# Editing a nanobody against a Spirochaetales metal-sulfur cluster biosynthetic enzyme

Target, a metal-sulfur cluster biosynthetic enzyme from Spirochaetales: MISKTDILESLKKVIDPEIGINIVDVGLIYRVEPREDAVEVDFTLTSPGCPLADTINQEIIEVIKKDHGVKEVVTNLVWNPPWSMEFLSEDARISLGYPI

Starting nanobody, numbered sequentially rather than by an antibody scheme: QVQLVEYGGGSVQAGGYLRLSCVASGSVSILLYMGWYRQAPGKERELVASISFGGRTDYADSVKGRFTISRDNAKNTVYLQMNSLKPEDTAVYYCAAEDIYDPDDTYWGQGTQVTVSS

Predicted starting complex, target first:
């Protein structure tokens, strides 16, 4: 069975194109649940108006299938809690020039 | 390193209630999961409840409807409300956390004793 760490390493390949930083470091991943034949991922976006929802969703599915060969990837776009700049990793804050 | 400290354990009569809390300190990254495990004498440590960063919960069948897990992300604190306690709930309860960058490497608290007498 694929580990949560393996899935999150794959998700670091998905870049938020507005920010230029991978979606894990942006803090967009809220849940990762590997199952026997599937992987479930809860993710969010930096705002509800983000036009990239379908793009990011498809890239999550594609990278997990490519890297791990699972039959099914179930994604859930969720909005609670609303994303906040506090969710950025320290490295992401430094890259964007925000105070730590 | 993440440090976890449990609070709220103790002794109570069957049918009573307790509220556990666990504070995580030292984390610079999101704790993707926080949760509670328990270990009774002579038994293996078992999951009681877990909660994701987004609030999605999972419960052991033996505690469903009686226990409620919640978390306060701003305080890196997880709670377990334990209602309708039974002698079978007697165990050491351990707080657990999984960092988003290595969630398979679980951080553990020292544990707090819960004793339910009939």
């Amino acid at each position: 069975m694929i580990s949560k760490t393996d899935i999150l390493e794959s998700l670091k390949k998905v870049i938020d194109p507005e920010i230029g930083i991978n979606i894990v470091d942006v803090g967009l991943i809220y849940r990762v649940e590997p199952r026997e034949d599937a992987v479930e991922v809860d993710f969010t976006l930096t705002s509800p108006g983000c036009p990239l929802a379908d793009t990011i969703n498809q890239e999550i599915i594609e990278v997990i299938k490519k890297d791990h060969g699972v039959k099914e990837v179930v994604t859930n776009l969720v909005w609670n809690p609303p994303w906040s700049m506090e969710f950025l990793s320290e490295d992401a804050r430094i890259s964007l020039g925000y105070p730590i | 390193q993440v440090q976890l400290v449990e609070y709220g354990g103790g002794s109570v009569q069957a049918g009573g209630y307790l509220r556990l809390s666990c504070v995580a300190s030292g984390s610079v990254s999101i704790l993707l999961y926080m949760g509670w495990y328990r270990q009774a004498p002579g038994k293996e440590r078992e999951l009681v409840a877990s909660i994701s960063f987004g609030g999605r919960t999972d419960y052991a069948d033996s505690v469903k409807g009686r226990f409620t897990i919640s978390r306060d992300n701003a305080k890196n604190t997880v709670y377990l409300q334990m209602n309708s306690l039974k002698p079978e709930d007697t165990a050491v309860y351990y707080c657990a956390a999984e960092d988003i960058y290595d969630p398979d490497d679980t951080y553990w608290g020292q544990g707090t004793q819960v004793t339910v007498s009939s």

All structures and effects on binding described here are computed predictions, not laboratory measurements.

## V28->I/I30->R/Y33->D

Note that V28->I/I30->R/Y33->D is expected to strengthen the complex greatly. In CDR1, binder Y33 lies against target K4 and R31 and hydrogen-bonds to E33 and the V32 backbone. Aspartate trades all this for a salt bridge with target K4, despite the nearby negative E33.

Binder position 30 exchanges contact with target F87 for a hydrogen bond to the I29 backbone, while position 28 makes no lasting contact. The new charge pair plausibly helps, but no edit is tested alone. All three carry forward.

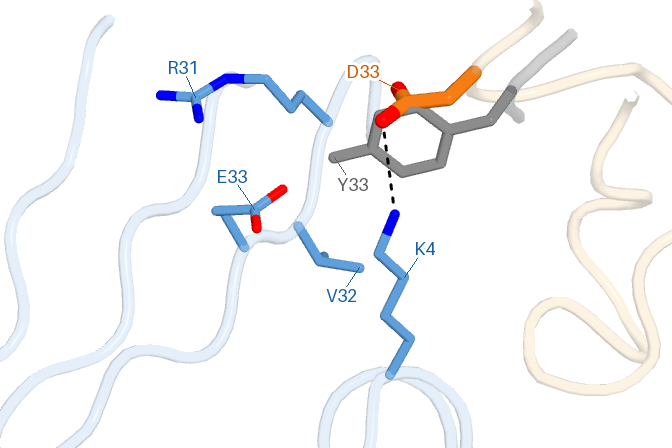
Y33->D, with the old side chain in gray, the new one in orange, and target K4, R31, V32 and E33 in blue. These views use one predicted model apiece and draw its polar contacts as dashes; only those that persist from model to model count as bonds in the text.

## Y101->F/D104->Y

In silico, Y101->F/D104->Y should lower affinity sharply. In CDR3, binder position 101 loses its hydroxyl and its hydrogen bond to target D25. Binder D104 hydrogen-bonds to target S3, T5 and the backbone of K4 and T5, whereas tyrosine only rests on T5 and bonds to E9. A small carboxylate suits the exposed backbone amides at the start of a helix, so losing it is probably costly. Neither edit is kept.

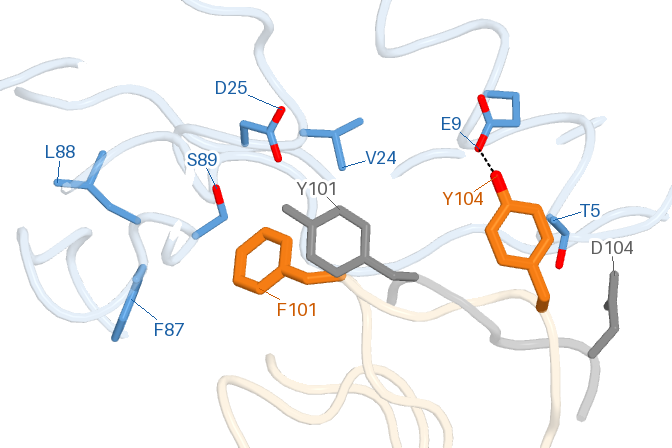
Y101->F/D104->Y among target residues including T5, E9, V24 and D25.

## G54->D

In the G54->D mutant, the binder's predicted hold on the target is stronger. This CDR2 glycine only grazes target Y30, N80 and P81, while aspartate settles against Y30 and D42. The added packing seems to outweigh both the repulsion expected from target D42 and a lost bond between binder D104 and the target K4 backbone. The edit joins the best design so far.

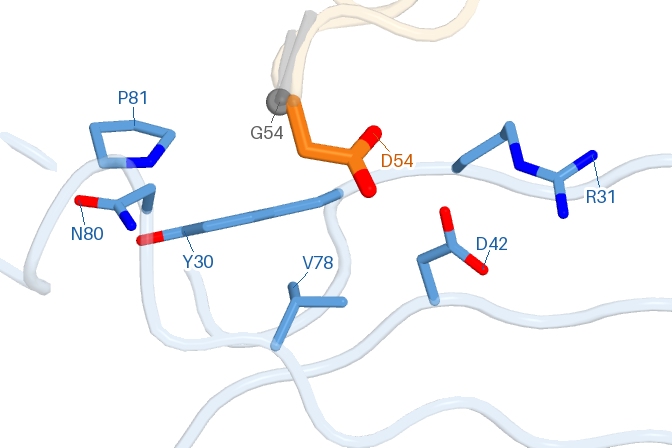
G54->D with target Y30, D42, N80 and P81 nearby.

## S29->N/D54->S/D104->S

Bearing S29->N/D54->S/D104->S, the binder is predicted to bind much less strongly. Its CDR1 position 29 stays out of steady contact. Binder S54 still touches target Y30 and hydrogen-bonds to D42, which looks harmless. Binder S104, however, only brushes target T5 and makes none of aspartate's hydrogen bonds. That loss is the likeliest cause, though it is not isolated. The edits are dropped.

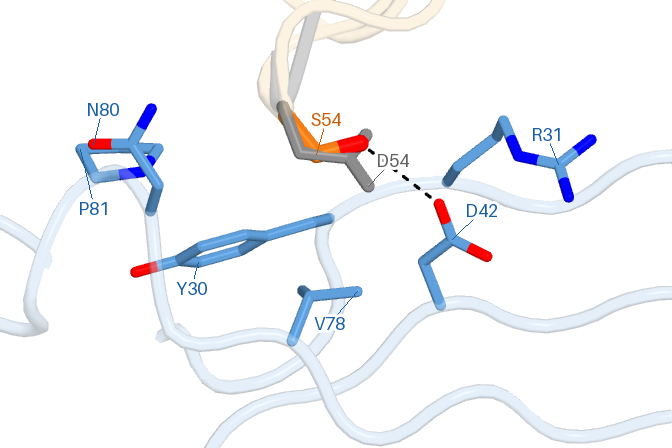
D54->S beside target residues including Y30, R31 and D42.

## D54->E/I100->V/P103->K

In this model, D54->E/I100->V/P103->K appears to leave the binder far worse at binding. The mutant cannot be placed reliably on the target, so there are no new contacts to interpret. Beforehand, binder D54 touches target Y30 and D42, binder I100 meets L8 and V24, and binder P103 rests on K4, T5 and L8. A longer acid, a smaller hydrophobe and a flexible cation could each disturb those fits. None is retained.

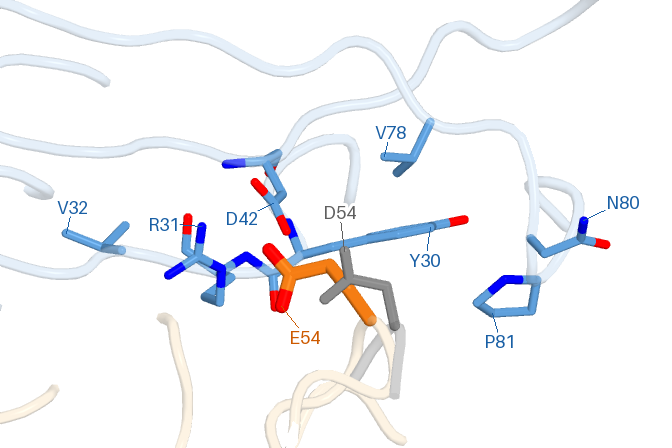
D54->E laid onto the earlier design's pose, near target Y30, D42 and V78.

## D105->E

When D105->E is introduced, the modelled complex is about as tight as before. Neither acid makes sustained contact with the target from this CDR3 position, so the extra methylene presumably has little to disturb. The best design so far keeps D105.

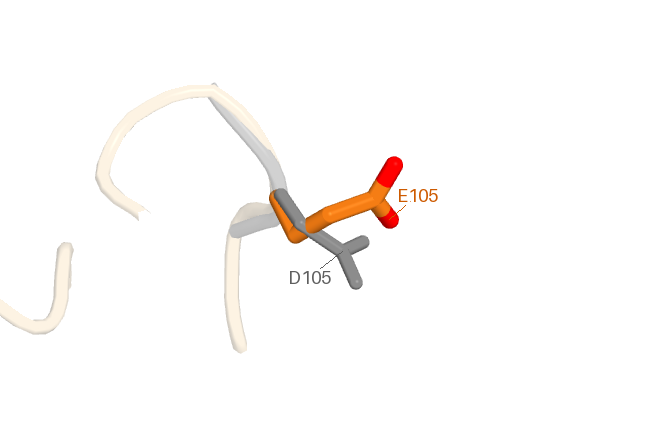
D105->E, with no target residue close enough to draw.

## I100->K

I100->K is expected to weaken the complex greatly. Binder I100 sits against the hydrophobic target residues L8 and V24, which lysine hardly reaches. Binder D104 also loses its bonds to target S3 and the T5 backbone. This single edit suggests that the patch favors a nonpolar partner, and that a poor fit can unsettle other parts of CDR3. Isoleucine stays.

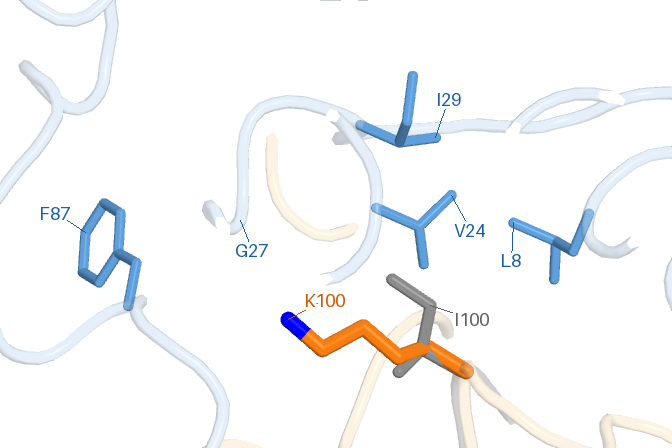
I100->K with target L8, V24, G27, I29 and F87.

## Y101->H/D104->L

In silico, Y101->H/D104->L should reduce affinity substantially. Binder H101 gives up tyrosine's hydrogen bond to target D25 and bonds to the backbone of V24, F87 and S89. The leucine side chain at binder position 104 cannot hydrogen-bond and just skims target T5.

The binder shifts, gaining contacts through its S29 and R30, but its D33 parts from target K4 and its F53 from target Y30 and F87. The new contacts apparently fail to compensate, and both edits are discarded.

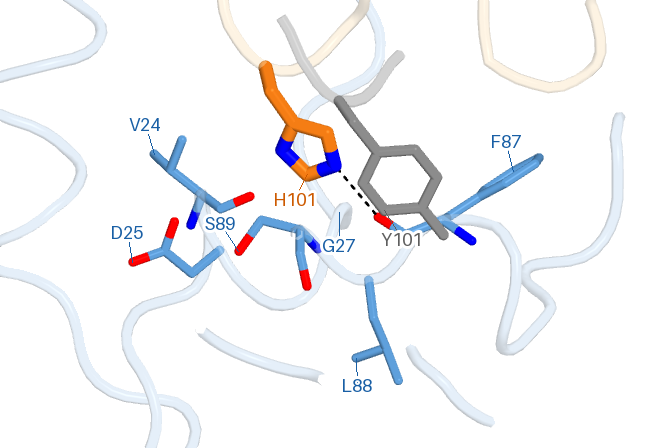
Y101->H, with the old binder laid onto the new pose, near target V24, D25, F87 and S89.

## S29->N/R30->Q/D54->S

In the S29->N/R30->Q/D54->S mutant, the computed hold on the target is weaker. Binder N29 finds no steady partner. Binder Q30 bonds to the target I29 backbone, a contact R30 does not maintain in the best design so far, and binder S54 again bonds to target D42. These contacts do not explain the decline. The edits are not kept.

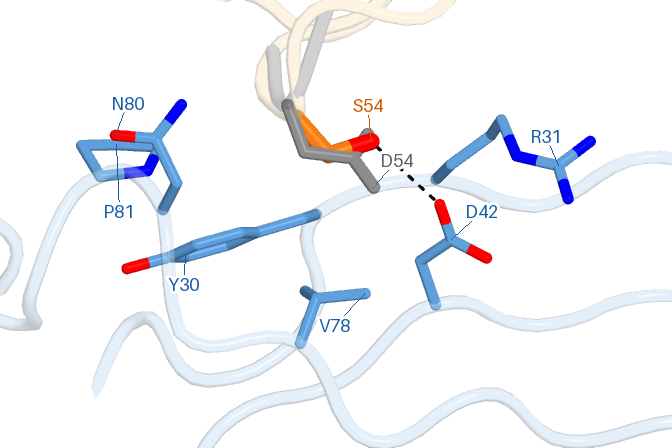
D54->S with target Y30, D42 and their neighbors.

## D54->E

Bearing D54->E alone, the binder is predicted to bind far less strongly. Glutamate leaves target Y30 and D42 for V78 and N80, and the binder moves. Its D33 loses the salt bridge to target K4, its E98 no longer packs against that lysine, and its I100 leaves target L8. Since the charge is unchanged, side-chain length is the likely problem. Aspartate remains.

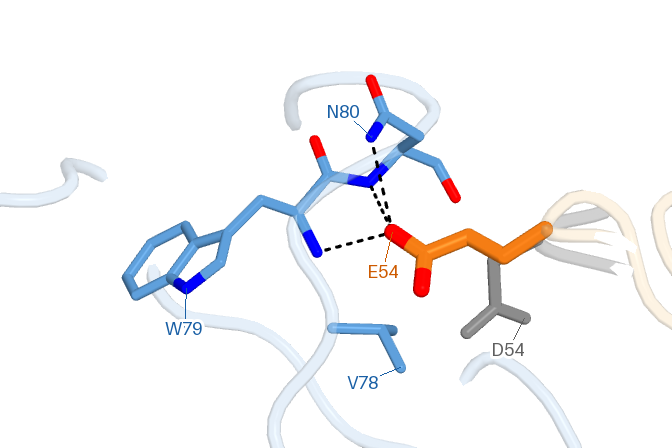
D54->E, with the old binder laid onto the new pose, beside target V78, W79 and N80.

## D54->S/R56->E

In this model, D54->S/R56->E appears to leave the binder worse at binding. In CDR2, binder R56 lies along target R31, despite their like charges, and forms a salt bridge with target D42. Glutamate still touches R31 but replaces that bridge with a pairing of two acids. Binder S54 bonds to target D42 as before. Charge reversal may be responsible, yet every mutant containing S54 fares worse, so either edit could contribute. Both are dropped.

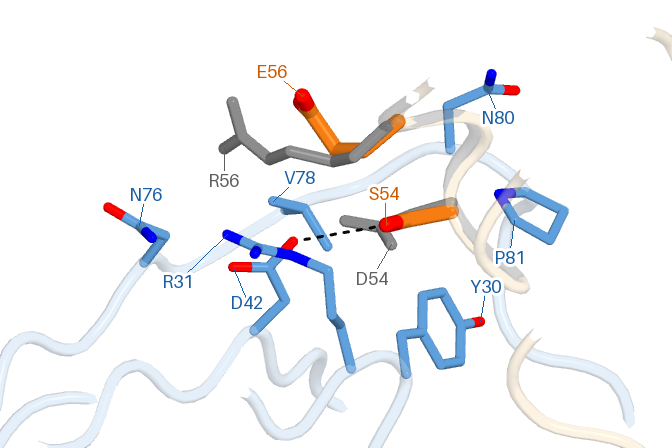
D54->S/R56->E among target residues including Y30, R31, D42 and N76.

## Y101->S/T106->I

When Y101->S/T106->I is introduced, the predicted complex is tighter. Binder Y101 touches target K12, V24 and S89 and bonds to D25, and serine keeps none of these contacts. Binder position 106, also in CDR3, has no steady partner before or after.

Elsewhere, binder R30 gains packing with target F87 and binder R56 with target D42. Binder D104 recovers its bond to the target K4 backbone, although binder I100 leaves target L8. Removing the bulky ring may let the binder seat better, but the two edits cannot be separated. Both enter the best design so far.

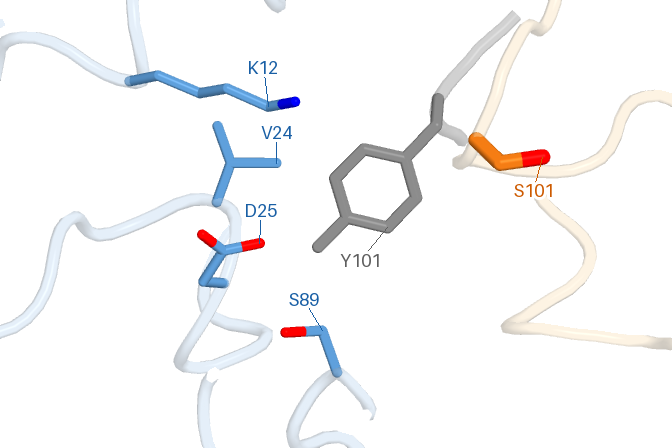
Y101->S with target K12, V24, D25 and S89.

## P103->Q/D104->Y

Note that P103->Q/D104->Y is expected to weaken the complex severely. Glutamine loses the proline ring's fit against target K4, T5 and L8, and tyrosine loses the hydrogen bonds around target S3 and T5. The binder shifts, so that its L32 meets target Y30 and P81 while its F53 leaves Y30 and F87. The original pair probably anchors CDR3 on the helix, and it is retained.

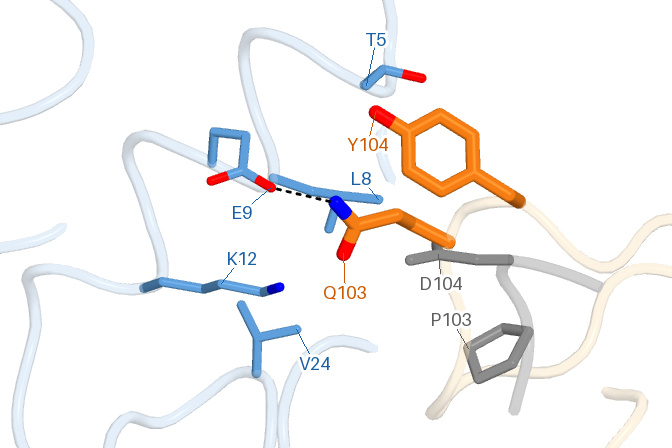
P103->Q/D104->Y, with the old binder laid onto the new pose, near target T5, L8, E9 and K12.

## D54->Q/R56->Y/D102->N

In silico, D54->Q/R56->Y/D102->N should lower affinity greatly. In a shifted pose, binder Q54 bonds to the target backbone at G27 and I29. Binder Y56 spreads over target Y30, R31, V78 and P81, with a hydrogen bond replacing the salt bridge to D42. Binder position 102 loses its bond to target T5, and binder R30 lets go of target I29 and F87. Broader CDR2 contact seems a poor exchange for the original arrangement, and the edits are set aside.

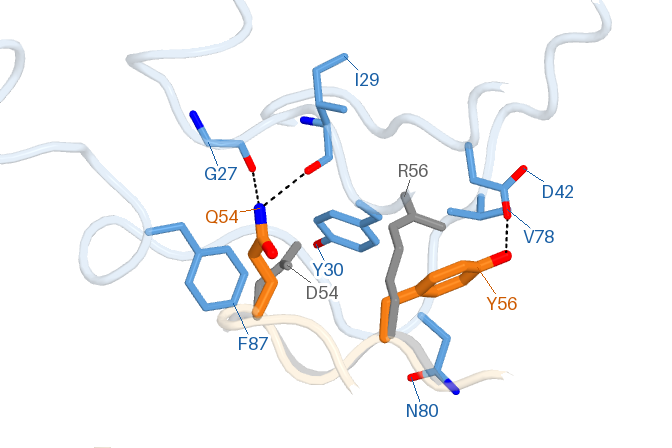
D54->Q/R56->Y, with the old binder laid onto the new pose, near target G27, I29, Y30 and D42.

## D58->N

In the D58->N mutant, the binder's predicted hold is essentially unchanged. This CDR2 position has no lasting target contact with either side chain, which probably explains why removing its charge matters little. Binder D58 stays.

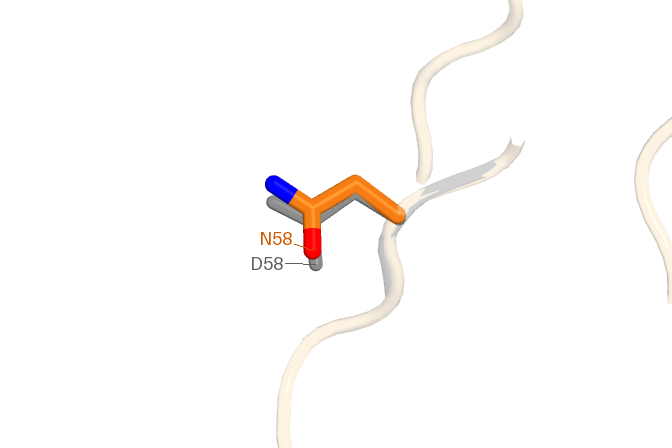
D58->N, with no target residue near enough to show.

## E98->G/I100->M/D104->L

Bearing E98->G/I100->M/D104->L, the binder is predicted to bind much more weakly. Glycine removes the salt bridge to target K4, methionine loses the contact with target V24, and leucine abandons the hydrogen bonds to target S3, K4 and T5. The binder adopts a different pose, plausibly because three CDR3 attachments vanish together. None of the edits is kept.

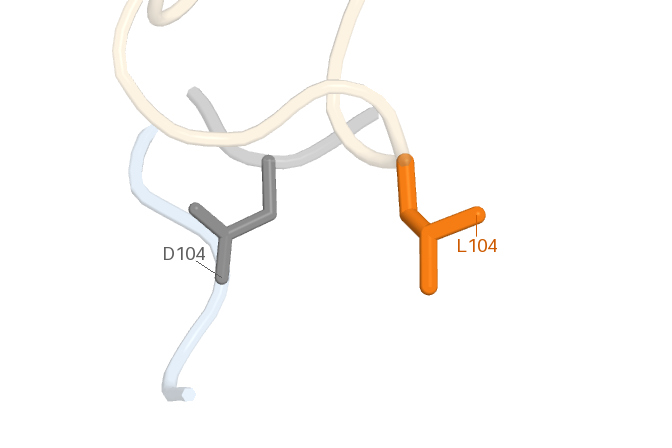
D104->L, with the old binder laid onto the new pose and no target residue close enough to draw.

## What this target wants from a binder

The best design overall carries V28->I/I30->R/Y33->D/G54->D/Y101->S/T106->I and is predicted to bind far better than the starting nanobody, with a confidently modelled interface.

Final sequence: QVQLVEYGGGSVQAGGYLRLSCVASGSISRLLDMGWYRQAPGKERELVASISFDGRTDYADSVKGRFTISRDNAKNTVYLQMNSLKPEDTAVYYCAAEDISDPDDIYWGQGTQVTVSS

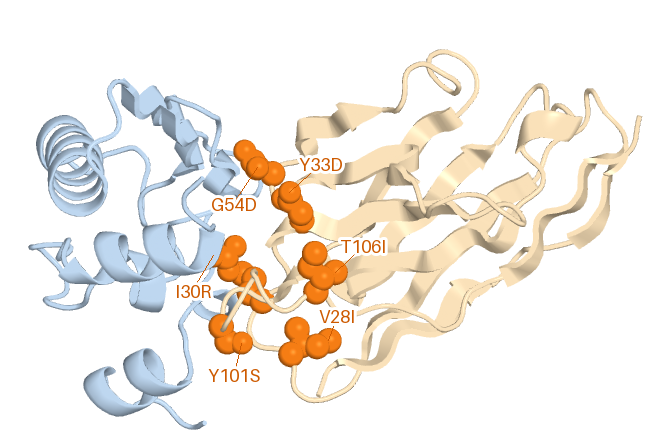
The final complex, with the target in pale blue, the binder in pale orange and side chains that differ from the start as orange spheres.

Around the start of the target's first helix, the predictions favor acids. Binder D33 and E98 pair with target K4, binder D102 bonds to target T5, and binder D104 bonds across target S3 to T5. Beside them, nonpolar side chains are favored, with binder P103 against the helix and binder I100 against target V24.

In CDR2, the favored design places the aromatic binder F53 on target Y30, P81 and F87, the short binder D54 against target Y30, and the positive binder R56 opposite target D42. In CDR1, binder R30 reaches target I29 and F87, though less consistently. Binder position 101 need not be aromatic, and positions 58 and 105 tolerate conservative edits.

The predictions argue most directly against lysine at binder position 100 and glutamate at 54. They also disfavor replacing binder D104, P103 or R56, although those edits always come with others. Avoid gaining contacts at the cost of the overall fit, since every mutant that moves the binder is predicted to bind far worse.